The target is a cyclase from Bacteroidota, or possibly one domain of it. The binder, a nanobody, is modelled against a site where helices meet strands, a surface rich in methionine and other hydrophobic side chains with several acidic residues among them. The structures and binding outcomes described here are all predictions, with no experimental measurement behind them.

Target sequence: MRSFSSSNEFHIFNINKPKKIKMNVIIKVSMANYDAWKEEFDNHAERAAVCDESKTTVGKVDETSCIVMLYDVDMKGMQELMGSEFMITLSEKMQIVNDEMHSFAPLQP

Starting nanobody: QLQLVESGGGLVQAGGSMRLSCAASRNIARYYVGWHRQAPGKQRELVAKIYLSIPKYADSVKGRFTISRDNTKNTVYLQMNSLKVEDTAVYYCAAIGNGSFEYYWGQGTQVTVSS

Numbering runs sequentially along each chain and follows no antibody scheme. In the starting model, R30 of CDR1 reaches the target's G83, E85 and I88, while Y32 lies against the target's V97 and N98. In CDR2, L52 rests on target I88 and E92, I54 rests on target Q95 and V97, and both K49 and K56 form salt bridges with target D99. From CDR3, the binder's own N98 meets target M82, and F101 covers a patch that includes target M75, M101 and H102.

The N98F mutant is built from the starting design, and it is predicted to be much the weaker binder. The binder's asparagine packs against target M82 and hydrogen-bonds to its backbone. With phenylalanine there, the nanobody can no longer be placed reliably on the target. A ring might seem a natural partner for methionine, but it is bulkier and cannot make that hydrogen bond, and either difference could be responsible. The starting design remains the incumbent.

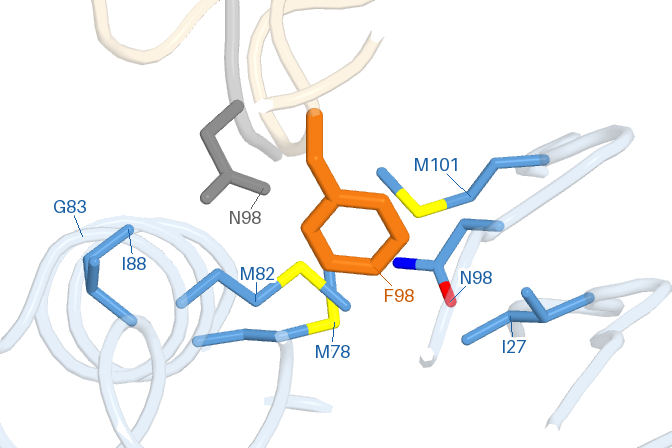
Binder N98F laid onto the earlier pose near target M78, M82 and G83, with the old side chain gray, the new one orange and target residues blue. In every panel, a dashed line is a polar contact in that particular model; a bond that most other predictions lack is treated as absent in the text.

Once L52K is introduced, the nanobody becomes a far weaker binder in the prediction. Leucine 52 lies against a target helix, touching I88 and E92, and the mutant has no trustworthy pose. Lysine could in principle pair with the glutamate, but I suspect that a flexible, charged side chain is a poor replacement for a compact hydrophobic one beside the isoleucine. Leucine stays.

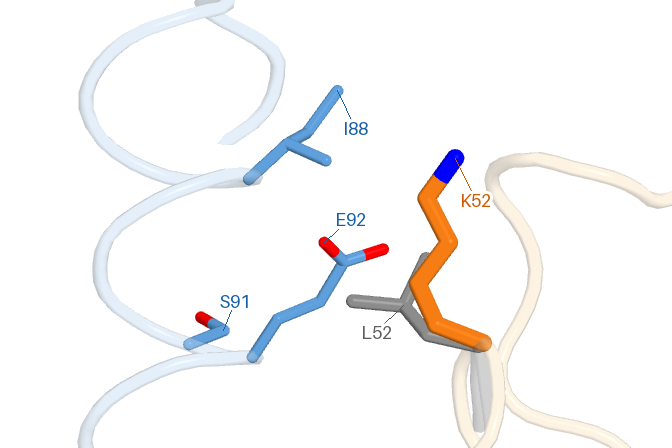
Binder L52K beside target I88, S91 and E92.

Following I28V, the nanobody is predicted to bind more strongly. Neither isoleucine nor valine makes a lasting contact with the target from this CDR1 position. Elsewhere, binder N98 gains a hydrogen bond to target N98, and binder K49 loses its salt bridge to target D99. Removing one carbon may let the loop settle differently, but the contacts offer no direct explanation for the gain. The I28V mutant becomes the incumbent.

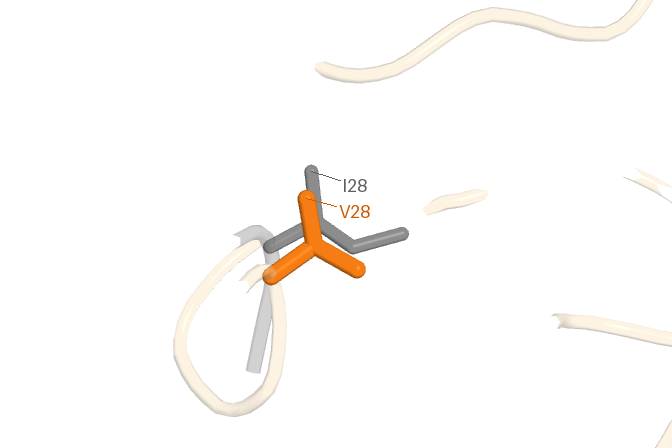
Binder I28V, with no target residue near enough to be drawn.

The S53D mutant, made from this new incumbent, is computed to be by far the weaker of the two. Serine 53 has no persistent target contact, yet with aspartate the model loses any well-defined binding mode. Target E92 is nearby, so repulsion between the two carboxylates is a plausible cause. A position can apparently contribute little and still restrict what may be put there.

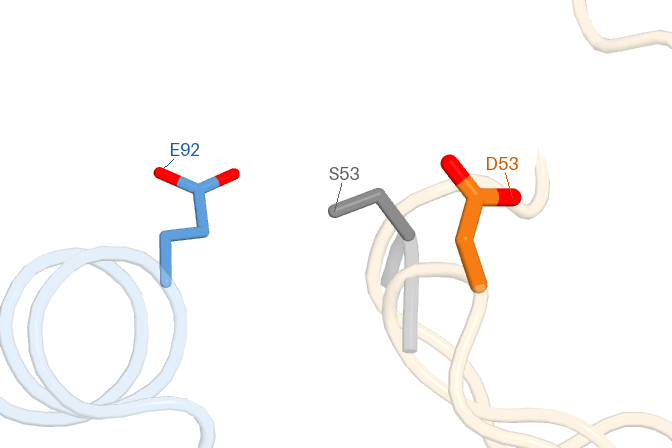
Binder S53D near target E92.

With N98F introduced on the I28V background, the nanobody becomes a much weaker predicted binder. In this incumbent the binder's asparagine hydrogen-bonds to both the backbone of target M82 and target N98, as well as packing against the methionine. Phenylalanine again leaves the complex without a dependable geometry. The same result on two backgrounds suggests that this position suits a small polar amide better than an aromatic ring.

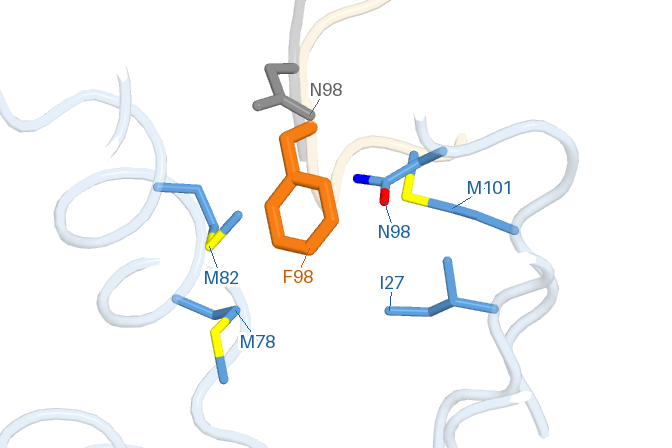
Binder N98F among target I27, M78, M82, N98 and M101.

After S53T, the nanobody is expected to bind about as strongly as before. Where serine has no steady partner, threonine just grazes target E92. It keeps the hydroxyl and stays neutral, which supports the idea that charge, more than a little added bulk, is the trouble with aspartate. With nothing clearly gained, the incumbent keeps its serine.

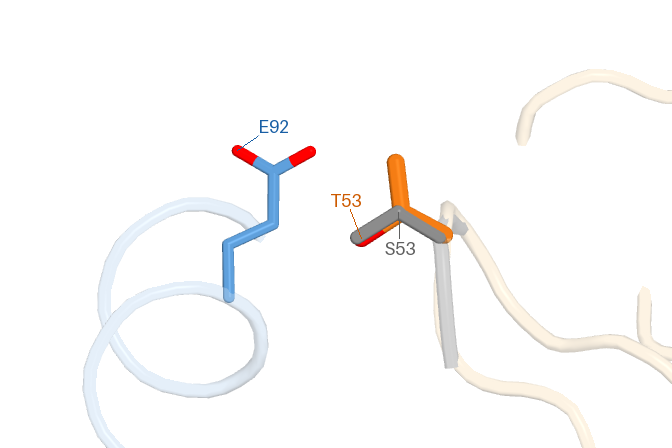
Binder S53T next to target E92.

The K56N mutant is built from the incumbent and is modelled as much the weaker binder. Lysine 56 hydrogen-bonds to target S30, lies against target V97 and forms a salt bridge with target D99. No convincing pose emerges with asparagine. Being shorter and uncharged, it cannot replace the salt bridge and probably falls short of the other partners too. That may matter all the more because binder K49 no longer pairs with the same aspartate.

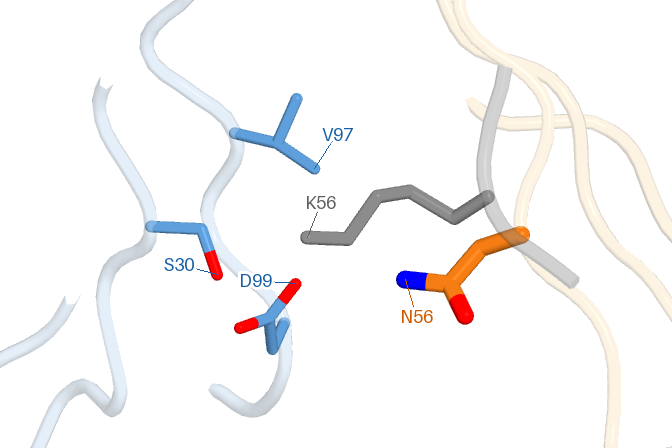
Binder K56N with target S30, V97 and D99.

Once Y51L and L52Y are introduced together, predicted binding becomes far weaker. In the incumbent, binder Y51 only brushes target M82, I88, S91 and I96, while L52 sits against target I88 and E92. The substitutions exchange the ring and the aliphatic side chain, and the resulting complex is too uncertain to read. Composition is unchanged, so the placement of each shape seems to matter, although I cannot assign the loss to either position.

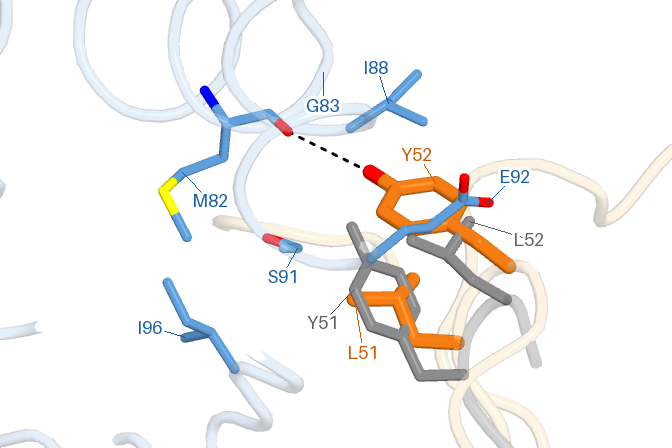
Binder Y51L and L52Y near target M82, I88, S91, E92 and I96.

Following L52V and F101L, the nanobody binds more weakly in the calculation. Valine 52 still reaches target I88 and E92. Leucine 101 keeps the phenylalanine's contacts with target M75, M101 and H102, but loses target S103. Both side chains stay hydrophobic while getting smaller, so thinner packing at one or both sites is a reasonable reading. The pair is not adopted.

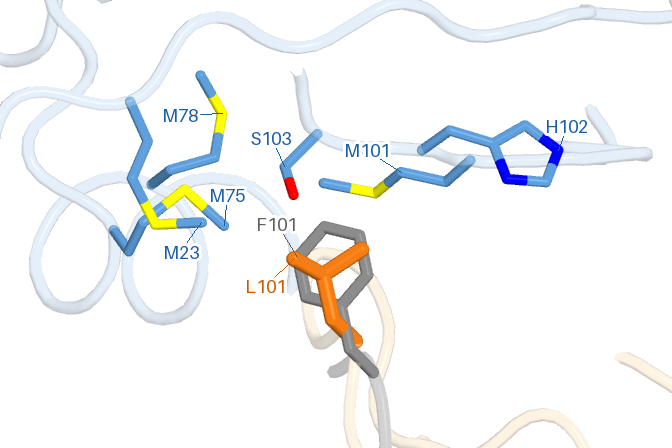
Binder F101L against target M23, M75, M101, H102 and S103.

The Y32F mutant, also made from the I28V incumbent, is predicted to be far the weaker binder. Tyrosine 32 lies along target V97 and N98 and hydrogen-bonds to the backbone of the latter. Phenylalanine differs only in lacking the hydroxyl, yet the model no longer settles on a docking arrangement. I infer that the hydroxyl fixes the ring against the target strand, and that hydrophobic contact alone is insufficient here.

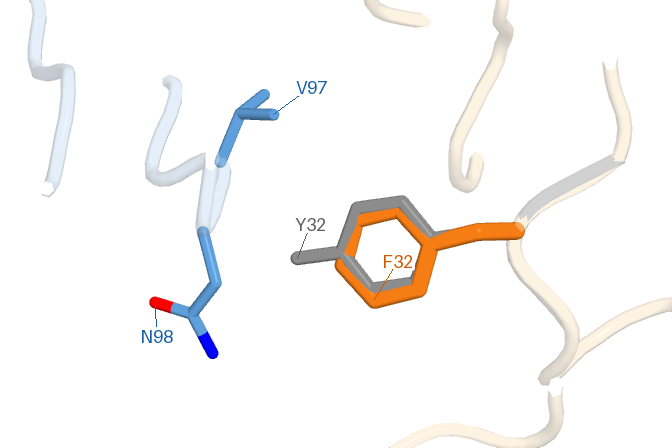
Binder Y32F superimposed on the earlier pose, beside target V97 and N98.

With L52R and F101L in place, the nanobody becomes a much weaker binder by prediction. The incumbent's L52 contacts target I88 and E92, and its F101 covers target M75, M101, H102 and S103, but neither replacement can be positioned with confidence. This mutant differs from the L52V and F101L pair only at position 52, and its loss is larger. As with lysine, a long cationic side chain seems ill suited to that helix surface.

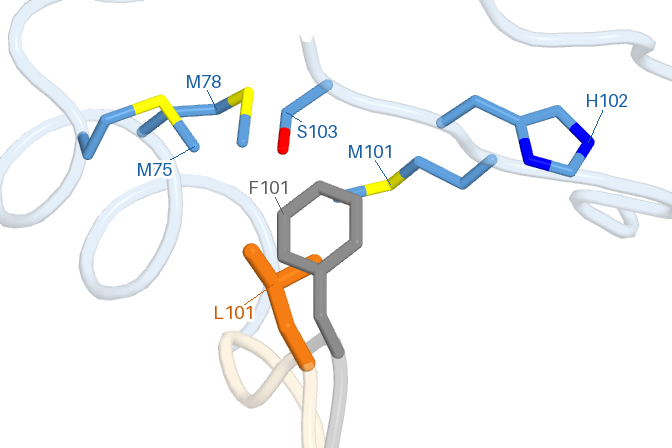
Binder F101L laid onto the earlier pose, near target M75, M78, M101, H102 and S103.

After I54V and K56N, computed binding is far weaker. Binder I54 normally rests on target Q95 and V97, and K56 engages target S30, V97 and D99, so both substitutions shorten side chains that meet the same valine. The mutant gives no reliable structure of the complex. Since K56N alone produces a large loss, this result says little about valine at position 54.

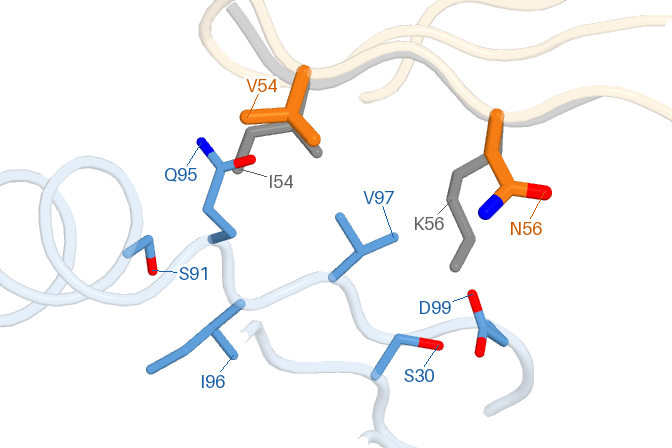
Binder I54V and K56N overlaid on the earlier pose, with target S30, Q95, V97 and D99.

The mutant combining R30W and G99F is built from the incumbent, and it is modelled as much the weaker binder. In the incumbent, R30 forms a salt bridge with target E85 and lies against target I88, while G99 makes only glancing contact with target M78, Q79, M82 and M101. With both rings added, the binding mode is unresolved. The lost charge, the added bulk or a stiffer CDR3 could each contribute, and this mutant does not separate them.

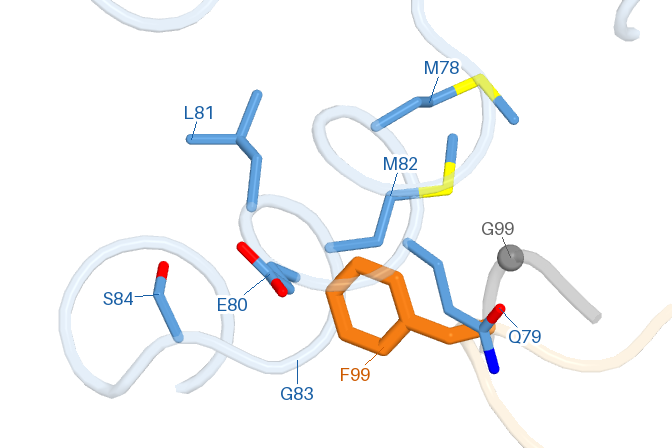
Binder G99F placed on the earlier pose, alongside the target stretch from M78 to S84.

Once G99F and F101L are introduced together, the nanobody becomes a far tighter predicted binder. Where glycine hardly touched the target, F99 now packs against target I27, L70, M78, M82 and M101, and its backbone hydrogen-bonds to target Q79. Binder L101 keeps target M101 and H102, gives up M75 and S103, and picks up M23. The binder's N98 loses its hydrogen bond to the backbone of target M82.

The new ring appears to fill a hydrophobic recess between helix and strands, where flexible methionines can mould around it. Still, neither substitution is tested alone, and each has appeared in a losing pair. Perhaps the smaller residue at 101 makes room for the ring at 99, or perhaps R30W caused the earlier loss with G99F. The credit belongs to the pair, which joins I28V in the new incumbent.

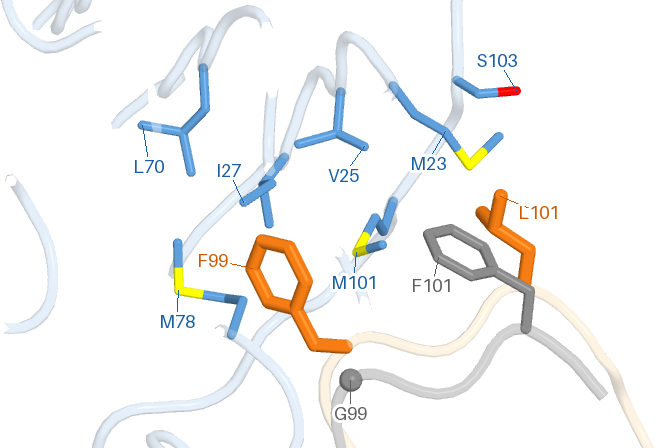
Binder G99F and F101L among target M23, I27, L70, M78 and M101.

Following R30F and N98Y, the nanobody is expected to bind much more weakly than this incumbent. Before the change, binder R30 hydrogen-bonds to the backbone of target G83 and touches target I88, while binder N98 packs against target M82 and hydrogen-bonds to target N98. Afterwards no credible pose remains. The result echoes the other aromatic substitutions at these positions and may reflect lost hydrogen bonds or crowding, though each substitution's share is unknown.

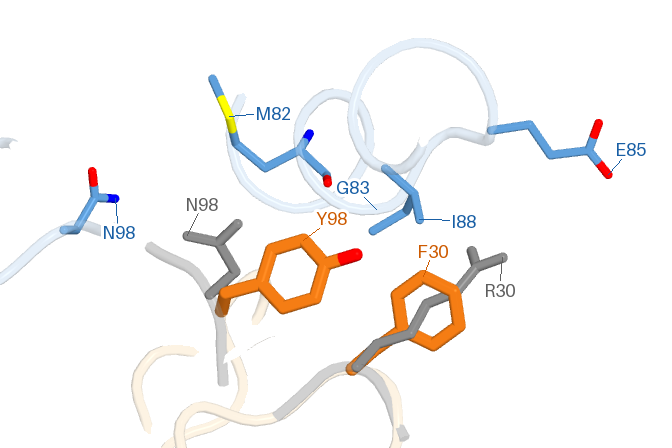
Binder R30F and N98Y laid onto the earlier pose, near target M82, G83, E85, I88 and N98.

The R30E and L101N mutant, made from the same incumbent, is by far the weaker binder in the prediction. Arginine's contacts with target G83 and I88 are at stake, along with leucine's packing against target M23, M101 and H102, and the mutant cannot be docked with any certainty. Glutamate would bring negative charge near target E85, and asparagine would put a polar amide against two methionines. Either could account for the loss.

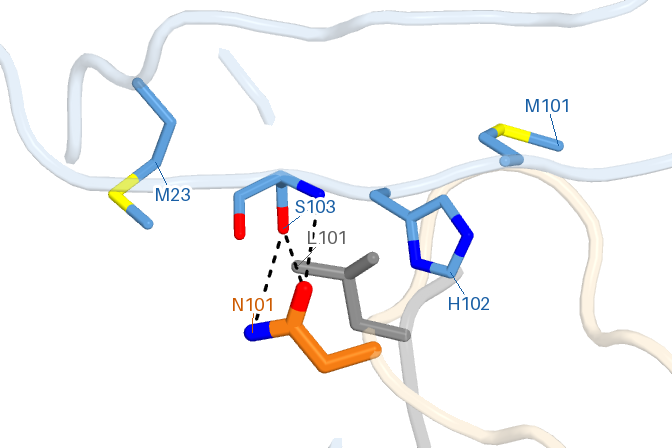
Binder L101N beside target M23, M101, H102 and S103.

With L52H introduced, the nanobody becomes a much weaker binder in the model. Histidine keeps the contact with target I88 but loses target E92, and the effects spread. Binder I54 now touches target S91 and E92, binder R30 lets go of target G83 and I88, and binder Y32 no longer packs against target V97. It looks as though the flat, polar ring shifts the way CDR2 sits on the helix, at the expense of CDR1.

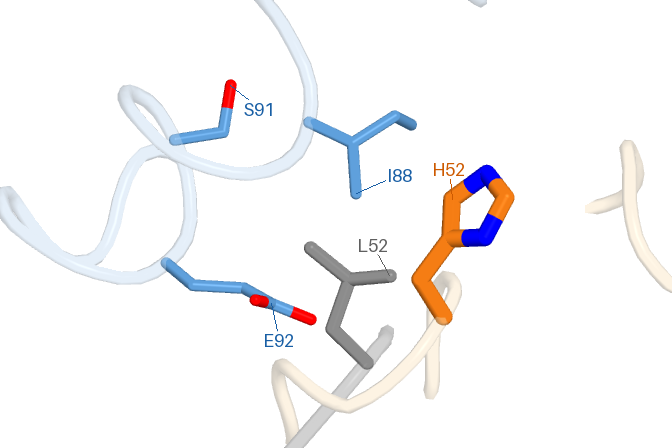
Binder L52H against target I88, S91 and E92.

After Y51G and I54V, the nanobody is predicted to bind far more weakly. Tyrosine 51 skims target M82, I88, S91 and I96, and I54 lies on target Q95 and V97. The mutant's placement is too doubtful to give new contacts. Glycine removes the whole side chain and frees the backbone, so it may leave a gap or loosen CDR2, but the shorter valine could also contribute. The incumbent is unchanged.

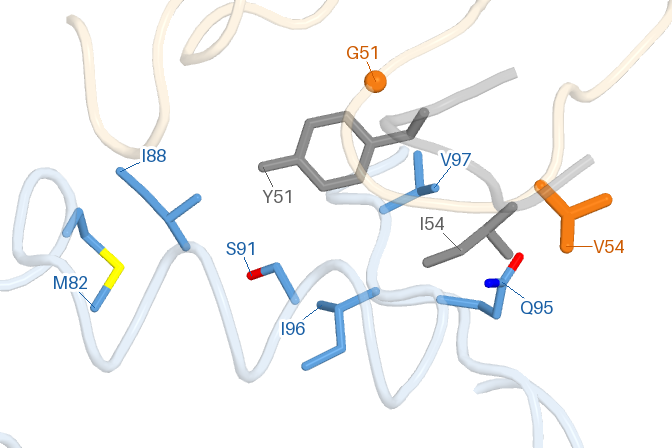
Binder Y51G and I54V with target M82, I88, S91, Q95, I96 and V97.

The best design overall carries I28V, G99F and F101L. It is predicted to bind far more strongly than the start, and its interface is modelled with confidence.

Final nanobody: QLQLVESGGGLVQAGGSMRLSCAASRNVARYYVGWHRQAPGKQRELVAKIYLSIPKYADSVKGRFTISRDNTKNTVYLQMNSLKVEDTAVYYCAAIGNFSLEYYWGQGTQVTVSS

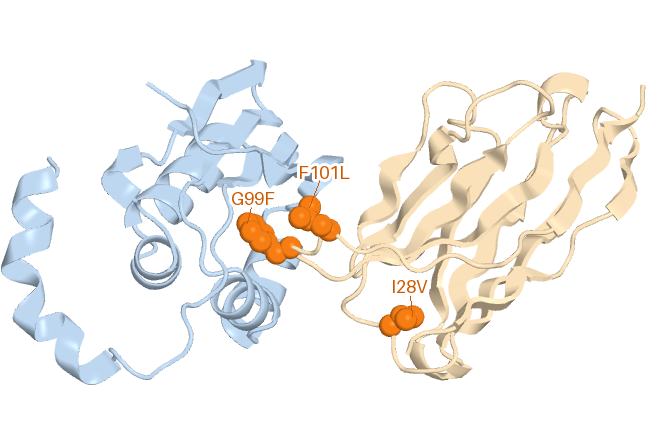
The whole final complex, with the target pale blue, the binder pale orange and the side chains that differ from the start shown as orange spheres.

Against this target, the predictions favor hydrophobic packing on the methionine-rich patch, supported by specific polar contacts. In CDR3 that means phenylalanine at 99 together with leucine at 101, and asparagine at 98 to meet target M82 and N98. In CDR1 they favor tyrosine at 32, for its hydrogen bond to the target backbone, and valine at 28, which seems to act indirectly. Arginine at 30 is worth keeping beside target G83 and I88, although it is only ever replaced in double mutants.

In CDR2 the preference is for leucine at 52 against target I88 and E92, and lysine at 56 to pair with target D99. Position 53 suits a small neutral side chain with a hydroxyl. In the final model its serine hydrogen-bonds to target E92, while binder K49 reaches the backbone of target N98 and D99. Binder Y51 and I54 are also best retained, again on the evidence of paired substitutions. The predictions argue against lysine, arginine or histidine at binder position 52, aspartate at 53, an aromatic ring at 98, and removing either the hydroxyl at 32 or the long, positively charged side chain at 56.